A glutamate projects from a helix of AfaF, the Dr hemagglutinin AFA-III operon regulatory protein of Enterobacterales, toward the nanobody binder studied here. All structures and outcomes are computer predictions of binding, not measurements.

Target: MKINKLTLNERKNDILSYFSEINTPFRTSEVAEHLGVSAYQARHYLQCLEKEGKIKRSPVRRGASTLWEISAVTEPSVKTDRIAD

Starting nanobody: QVQLVESGGGLVQAGGSLTLSCVASGRTSSIGAMGWFRQAPGKEREFVAAITRRDGRTNYADSVKGRFTISRDDAKNTVYLQMNSLKPEETAVYYCAASEVSSSRFYAVLIDYWGQGTQVTVSS

Folding the sequences together gives this model.
Amino acid sequence: MKINKLTLNERKNDILSYFSEINTPFRTSEVAEHLGVSAYQARHYLQCLEKEGKIKRSPVRRGASTLWEISAVTEPSVKTDRIAD
Amino acid sequence: QVQLVESGGGLVQAGGSLTLSCVASGRTSSIGAMGWFRQAPGKEREFVAAITRRDGRTNYADSVKGRFTISRDDAKNTVYLQMNSLKPEETAVYYCAASEVSSSRFYAVLIDYWGQGTQVTVSS
């Protein structure tokens, strides 16, 4: 029996490719279903992507499960100290 | 890893046309999408156009639809941006960008590689 191994990077890119194209917030369980992995493993991938700044948590009411979305833009004034060229 | 080199920028009169090119080199097999951003003086870098490598899906900023066309030549690892009917407000540095993520949405946060930028100046 052959088992295909996917690297952490391949799984992260799979998540980003699929969910960025849909362009709606998504839940950890949807990621787990998409990848065919446990919710625990899906959360691990999502936390890595969050740490890298590629996704963020959407605001939800207290008690609701975590909702994720692609980070749209870095903050407008943070990238550079230059005011003008 | 991957290097992106833009060319084709320059000075053009309003209403004119210009074609930008971007050649990717290095480990280009990992590229899922390529495209263009631009940054005018005093403004934030903004998305212009993107194309996915494998299936050629395209996306454009609303402000350029119908006037700009993105295309690719996979054999040369090159993307092109044909810019027609140029307006003075499109004066900016145009940056080639590439992502390992295969998405036409081409969010800036997903960009793995940036070019050095090429100046486009549209005179009135």

That glutamate, Glu21, forms a salt bridge with the binder's Arg57 in CDR2. Numbering is sequential along each chain, not an antibody scheme. Positions from 100 up lie in the binder's CDR3; all lower ones except Arg57 are the target's. The starting design is the current lead until a candidate replaces it.

## Candidate 1

Ser102Asn and Ser103Trp replace serines that hydrogen-bond to the target, the first to Ser17 through backbone, the second to Ser20 and Glu21. The candidate scores far below the current lead. No reliable pose emerges; tryptophan may be too bulky against the helix.

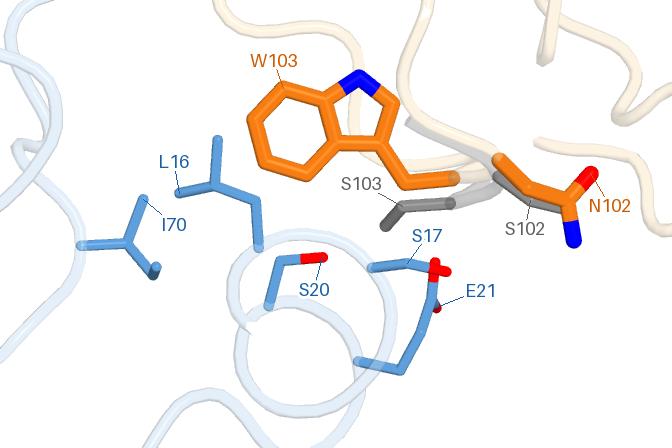
Ser102Asn and Ser103Trp near target Ser17, Ser20 and Glu21, with old side chains gray, new ones orange and target residues blue. Throughout, dashed lines are the polar contacts of just the one model drawn; the description keeps to bonds found in a majority of the models.

## Candidate 2

Ser103Asn changes the partner of Ser20 and Glu21, while Asp112Thr removes a glancing contact with Lys54. This pair scores below the current lead. Its placement is uncertain, but asparagine may not reproduce the hydroxyl's bonding geometry.

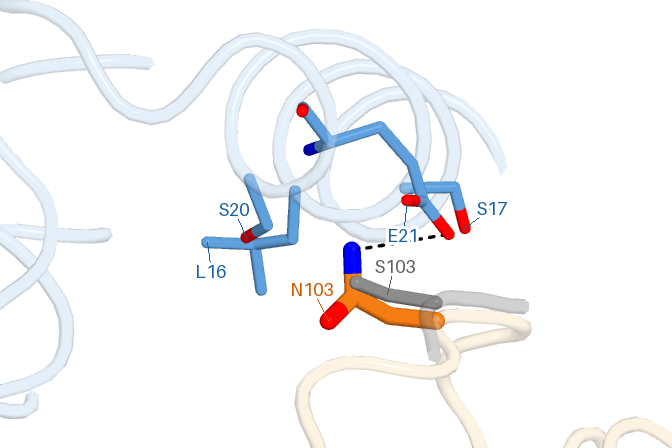
Ser103Asn beside target Ser20 and Glu21.

## Candidate 3

Val101Gln alters a residue resting on Leu16 and Ser17, and Ser103Lys replaces the serine bonded to Ser20 and Glu21. The result scores far below the current lead, without a dependable pose. Lysine's potential attraction to Glu21 apparently cannot offset the changes.

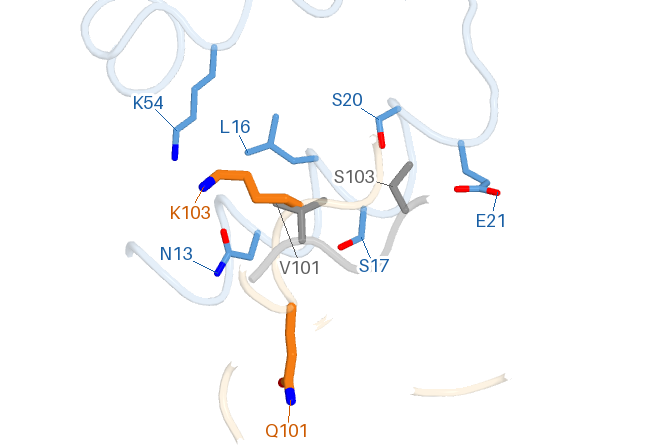
Val101Gln and Ser103Lys laid onto the earlier pose, near target Leu16, Ser20 and Glu21.

## Candidate 4

Val101Phe enlarges the side chain facing Leu16 and Ser17. Tyr107Val removes a tyrosine that hydrogen-bonds to Asn23 and lies against Ile70 and Ala72. Together they score far below the current lead. The pose is unresolved; crowding at 101 or lost reach at 107 could be responsible.

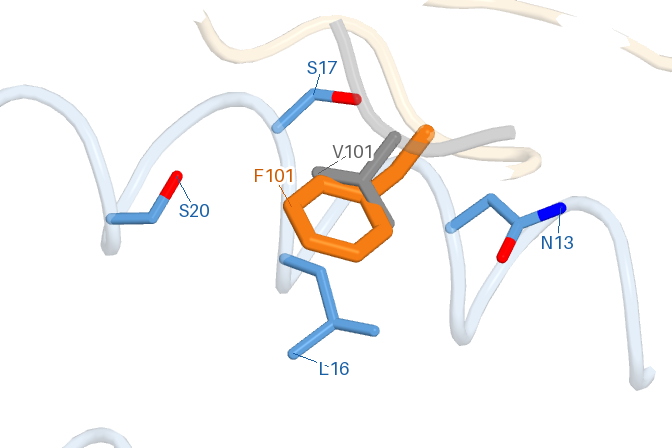
Val101Phe near target Leu16 and Ser17.

## Candidate 5

Glu100Thr changes a residue that grazes Asn13, and Ser104Lys one that bonds to Glu21 through both backbone and side chain. The candidate scores about level with the current lead, which stays.

Thr100 hydrogen-bonds to Asn13, while Lys104 keeps only the backbone bond and forms no salt bridge. Ser103 now packs against Glu21, and Arg105 gains contact with Ser20 and a bond to Glu21's backbone. Gains and losses plausibly cancel.

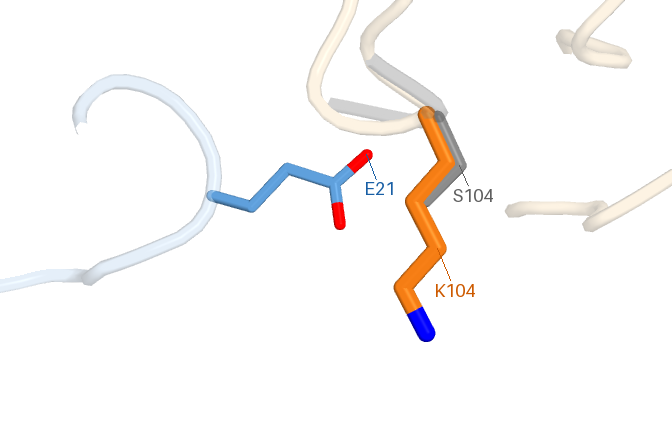
Ser104Lys beside target Glu21.

## Candidate 6

Ser104Pro replaces a hydrogen-bond partner of Glu21, and Tyr107Trp enlarges the ring touching Asn23, Ile70 and Ala72. This scores far below the current lead, with no convincing pose. Proline lacks a backbone NH and tryptophan a hydroxyl, so either could break a bond.

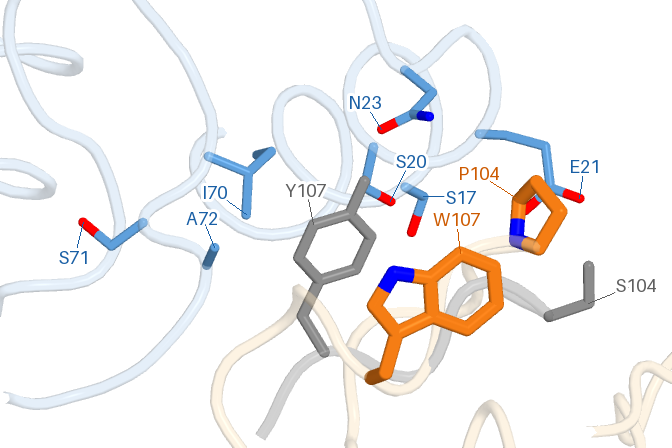
Ser104Pro and Tyr107Trp laid onto the earlier pose, near target Glu21, Asn23 and Ile70.

## Candidate 7

Ser102Gly strips the side chain from the residue backbone-bonded to Ser17, while Arg105Tyr replaces an arginine lying against Asn23. The pair scores far below the current lead and has no trustworthy placement. Glycine may loosen the loop, or the rigid ring may fit poorly.

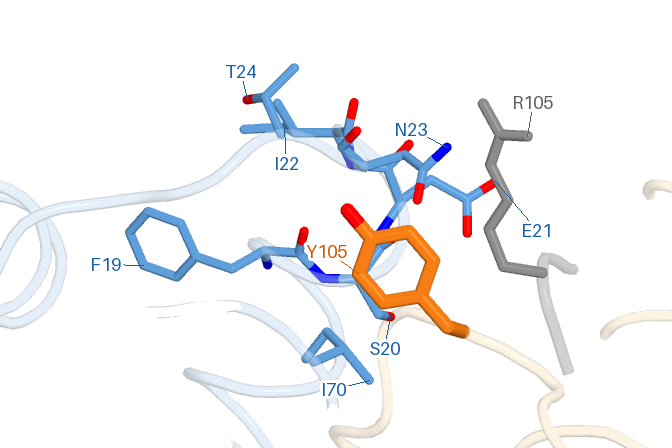
Arg105Tyr laid onto the earlier pose, near target Ser20, Glu21 and Asn23.

## Candidate 8

Val101His and Leu110His change residues that both touch Leu16, and also Ser17 and Lys54 respectively. The candidate scores below the current lead. Its pose is unclear, though polar rings probably cover a leucine less well than aliphatic chains do.

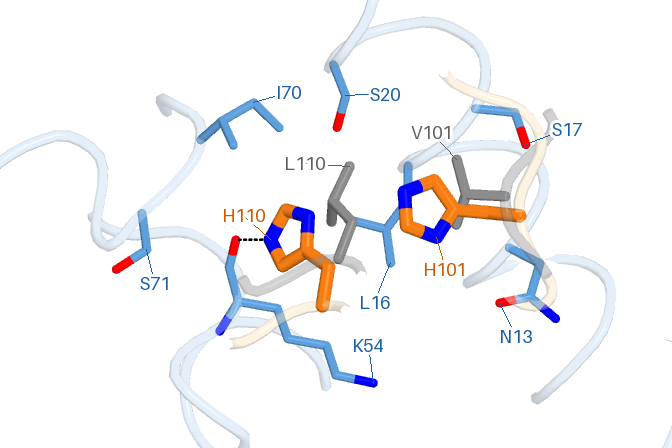
Val101His and Leu110His around target Leu16, Ser17 and Lys54.

## Candidate 9

Tyr107Val shortens the residue reaching Asn23, Ile70 and Ala72, and Leu110Val the one reaching Leu16 and Lys54. These mutations score far below the current lead. No firm pose results, perhaps because the valines stop short of the target.

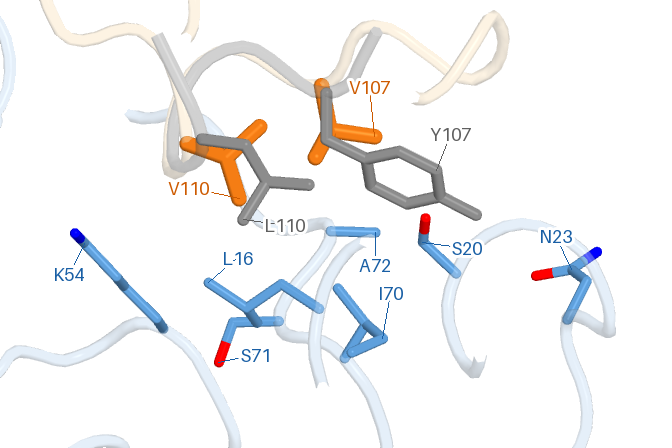
Tyr107Val and Leu110Val near target Leu16, Asn23, Lys54 and Ile70.

## Candidate 10

Glu100His replaces the glutamate brushing Asn13, and Val101Leu lengthens the side chain on Leu16 and Ser17. Scoring above the current lead, this candidate takes its place, and both mutations carry forward.

His100 makes no lasting contact, while Leu101 packs against Asn13 and Leu16. Arg105 gains contact with Ser20 and a bond to Glu21's backbone, though it also did so in candidate 5 without a net gain. Leucine's longer nonpolar reach is a plausible but unisolated cause.

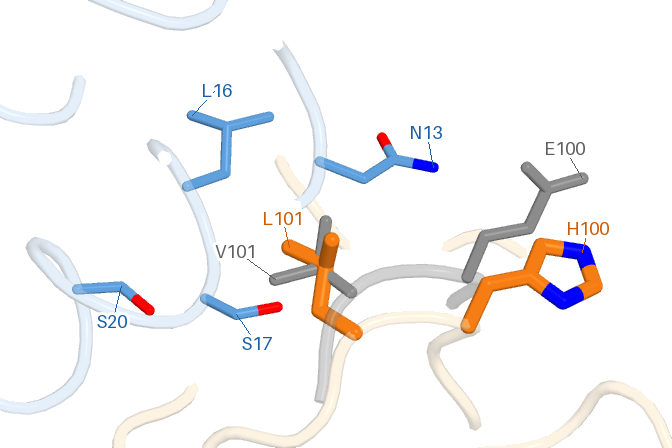
Glu100His and Val101Leu near target Asn13, Leu16 and Ser17.

## Candidate 11

Ser102Asp changes the residue backbone-bonded to Ser17, and Ala108Glu one with no stable target contact. The pair scores above the current lead and carries forward.

Asp102 keeps the backbone bond, and Glu108 only skims Val73. These contacts do not explain the gain.

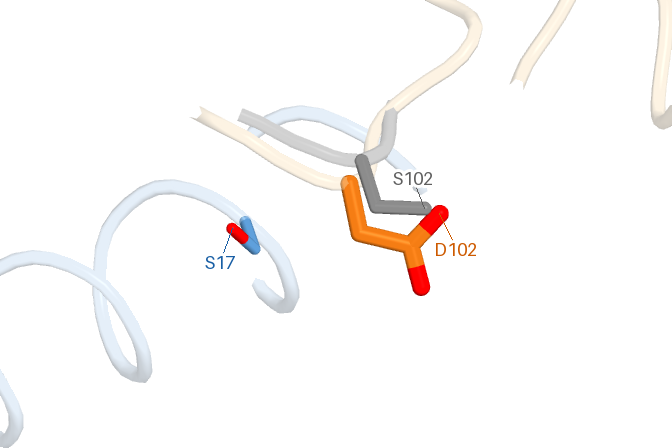
Ser102Asp beside target Ser17.

## Candidate 12

Ser103Asn again replaces the serine bonded to Ser20 and Glu21, with Leu110Asp changing a leucine now against Leu16, Lys54 and Ile70. This scores far below the current lead, and the pose is indeterminate. Burying a charge beside Leu16 and Ile70 is probably costly.

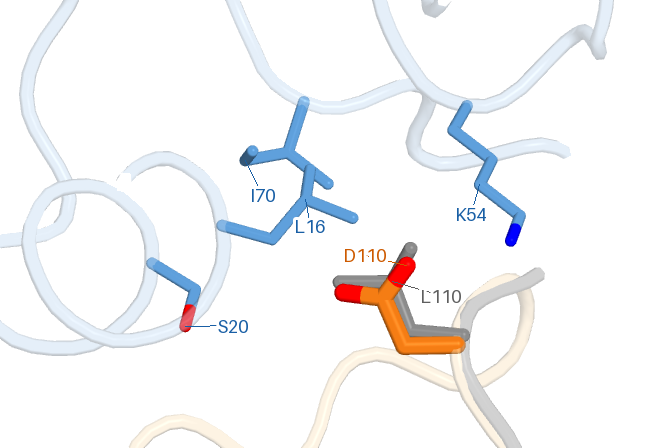
Leu110Asp laid onto the earlier pose, near target Leu16, Lys54 and Ile70.

## Candidate 13

Arg105Tyr removes an arginine spanning Ser20, Glu21 and Asn23 and bonded to Glu21's backbone. Val109Arg replaces a valine against Lys54 and Ser71. The candidate scores far below the current lead, lacking a credible pose. Repulsion from Lys54 may compound an awkward ring at 105.

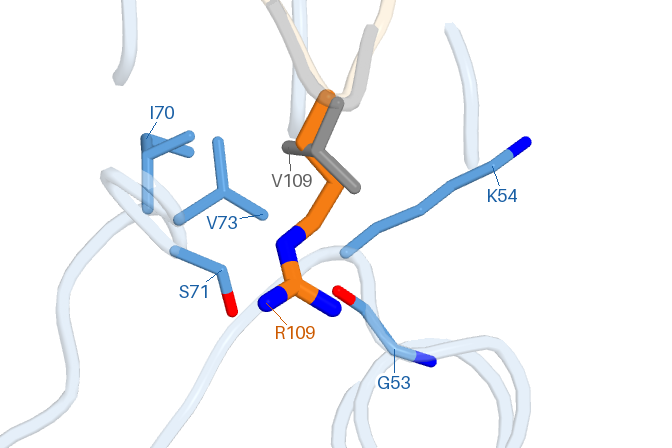
Val109Arg laid onto the earlier pose, near target Lys54 and Ser71.

## Candidate 14

Leu101Asn makes the contact with Asn13 and Leu16 polar, while Ser103Phe puts a ring where serine bonds to Ser20 and Glu21. The combination scores far below the current lead and cannot be placed reliably. Each mutation seems to reverse the chemistry its spot suits.

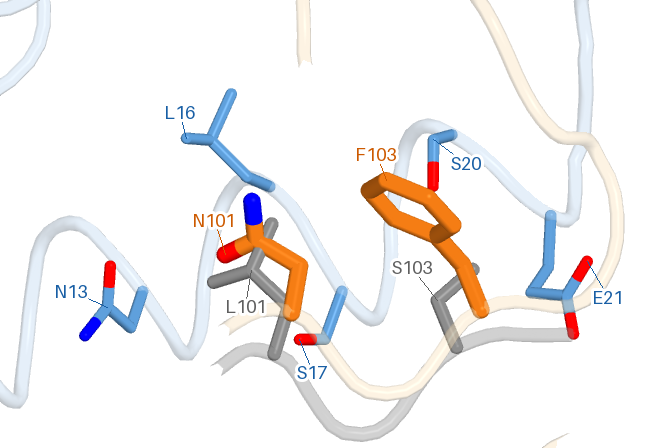
Leu101Asn and Ser103Phe near target Asn13, Leu16, Ser20 and Glu21.

## Candidate 15

Ser103Thr adds a methyl to the partner of Ser20 and Glu21. Arg105Gln shortens the residue lying along Ser20, Glu21 and Asn23. This pair scores above the current lead, so both mutations carry forward.

Thr103 retains serine's hydrogen bonds. Gln105 keeps the packing and trades the bond to Glu21's backbone for one to Asn23. Val109 gains a backbone bond to Lys54, which Leu110 no longer packs against. Keeping the hydroxyl while extending the polar network may explain the gain.

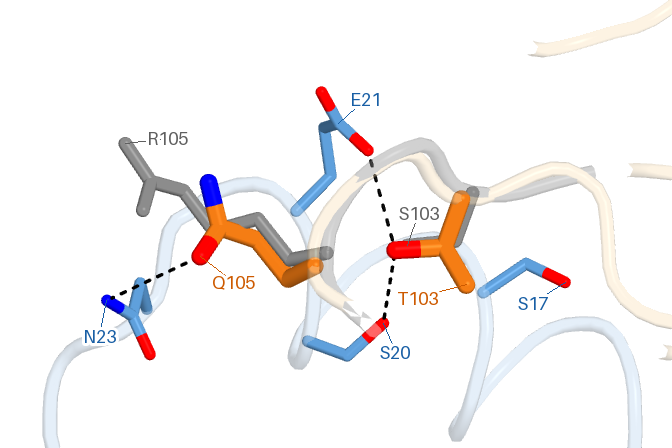
Ser103Thr and Arg105Gln beside target Ser20, Glu21 and Asn23.

## Candidate 16

Leu101Phe enlarges the residue on Asn13 and Leu16, and Thr103Ile removes the hydroxyl bonded to Ser20 and Glu21. The result scores far below the current lead.

Phe101 keeps leucine's partners, but Ile103 merely rests against Ser17. The lost hydrogen bonds are the likelier cause, although phenylalanine may contribute.

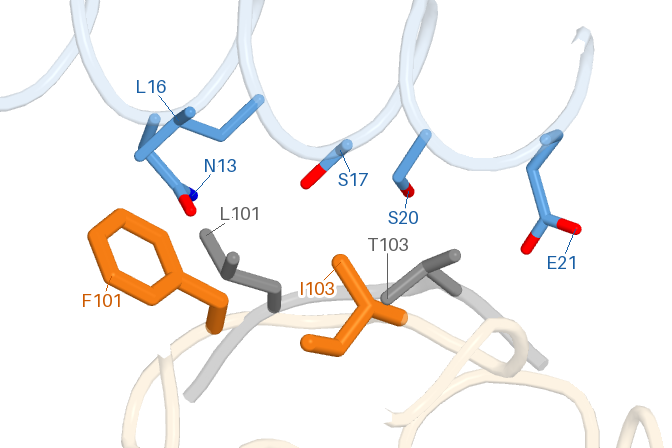
Leu101Phe and Thr103Ile near target Asn13, Leu16, Ser17, Ser20 and Glu21.

## Candidate 17

Asp102Leu replaces the residue backbone-bonded to Ser17, and Tyr107Phe alters the tyrosine bonded to Asn23 and resting on Ile70. Together they score far below the current lead, with no settled pose. Tyrosine's hydroxyl may matter, or leucine may disturb the loop.

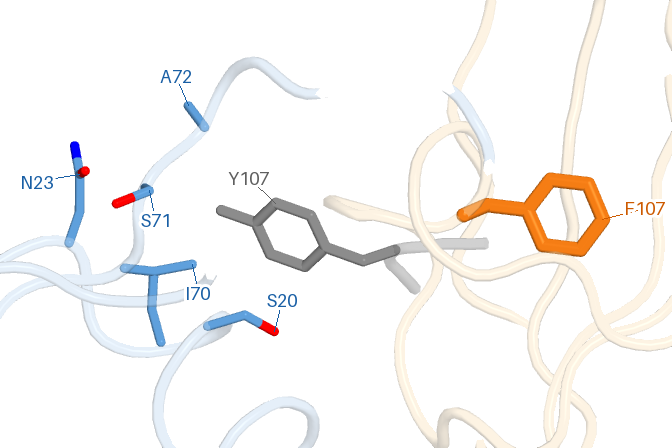
Tyr107Phe near target Asn23 and Ile70.

## Candidate 18

Leu101Gln changes the contact with Asn13 and Leu16, and Tyr107Leu the one with Asn23 and Ile70. This candidate scores far below the current lead. The pose is doubtful; weaker nonpolar packing and a lost bond to Asn23 are both plausible reasons.

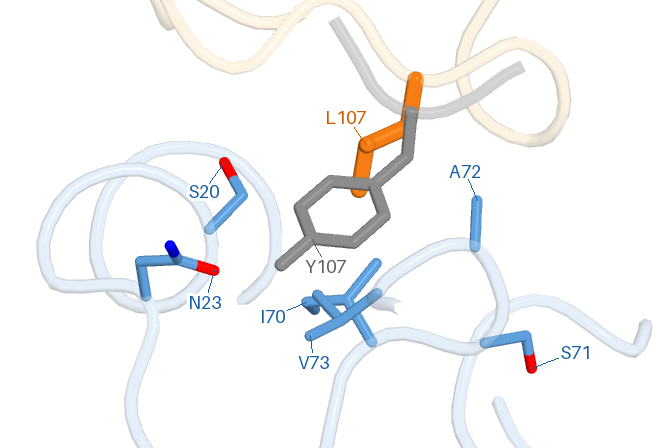
Tyr107Leu near target Asn23 and Ile70.

## What the target favors

The best design is candidate 15, carrying Glu100His, Val101Leu, Ser102Asp, Ser103Thr, Arg105Gln and Ala108Glu. It scores far above the start, with moderate confidence in its predicted interface.

Final nanobody: QVQLVESGGGLVQAGGSLTLSCVASGRTSSIGAMGWFRQAPGKEREFVAAITRRDGRTNYADSVKGRFTISRDDAKNTVYLQMNSLKPEETAVYYCAASHLDTSQFYEVLIDYWGQGTQVTVSS

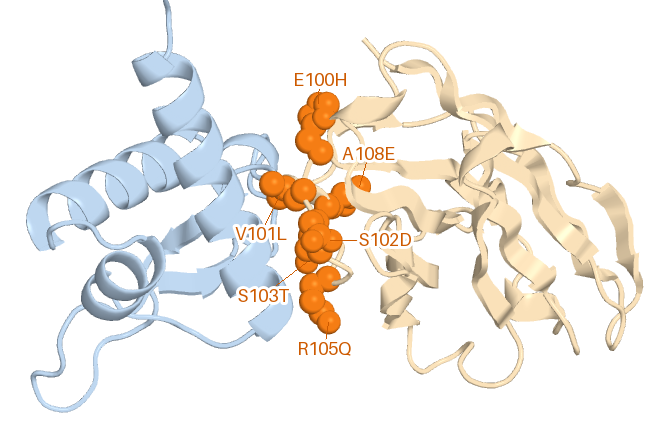
The final complex, target pale blue and binder pale orange, with side chains that differ from the start as orange spheres.

Mutations always came in pairs, so individual preferences are inferences. Around the target's Ser20 and Glu21, the predictions favor a small hydroxyl side chain at binder position 103, supported by Ser104 and the Arg57 salt bridge. At Asn23 they favor Tyr107, which also covers Ile70, and a flexible polar residue such as glutamine at 105.

The target's Leu16 appears to suit medium aliphatic side chains, with leucine at both 101 and 110. Asp102 and Val109 supply backbone bonds to Ser17 and Lys54, while 100 and 108 make little contact.

The predictions argue against bulk or loss of the hydroxyl at 103, polar or aromatic residues at 101, polar or shorter ones at 110, and replacing Tyr107. Glycine or leucine at 102, proline at 104, tyrosine at 105 and arginine at 109 also appear only in low-scoring candidates.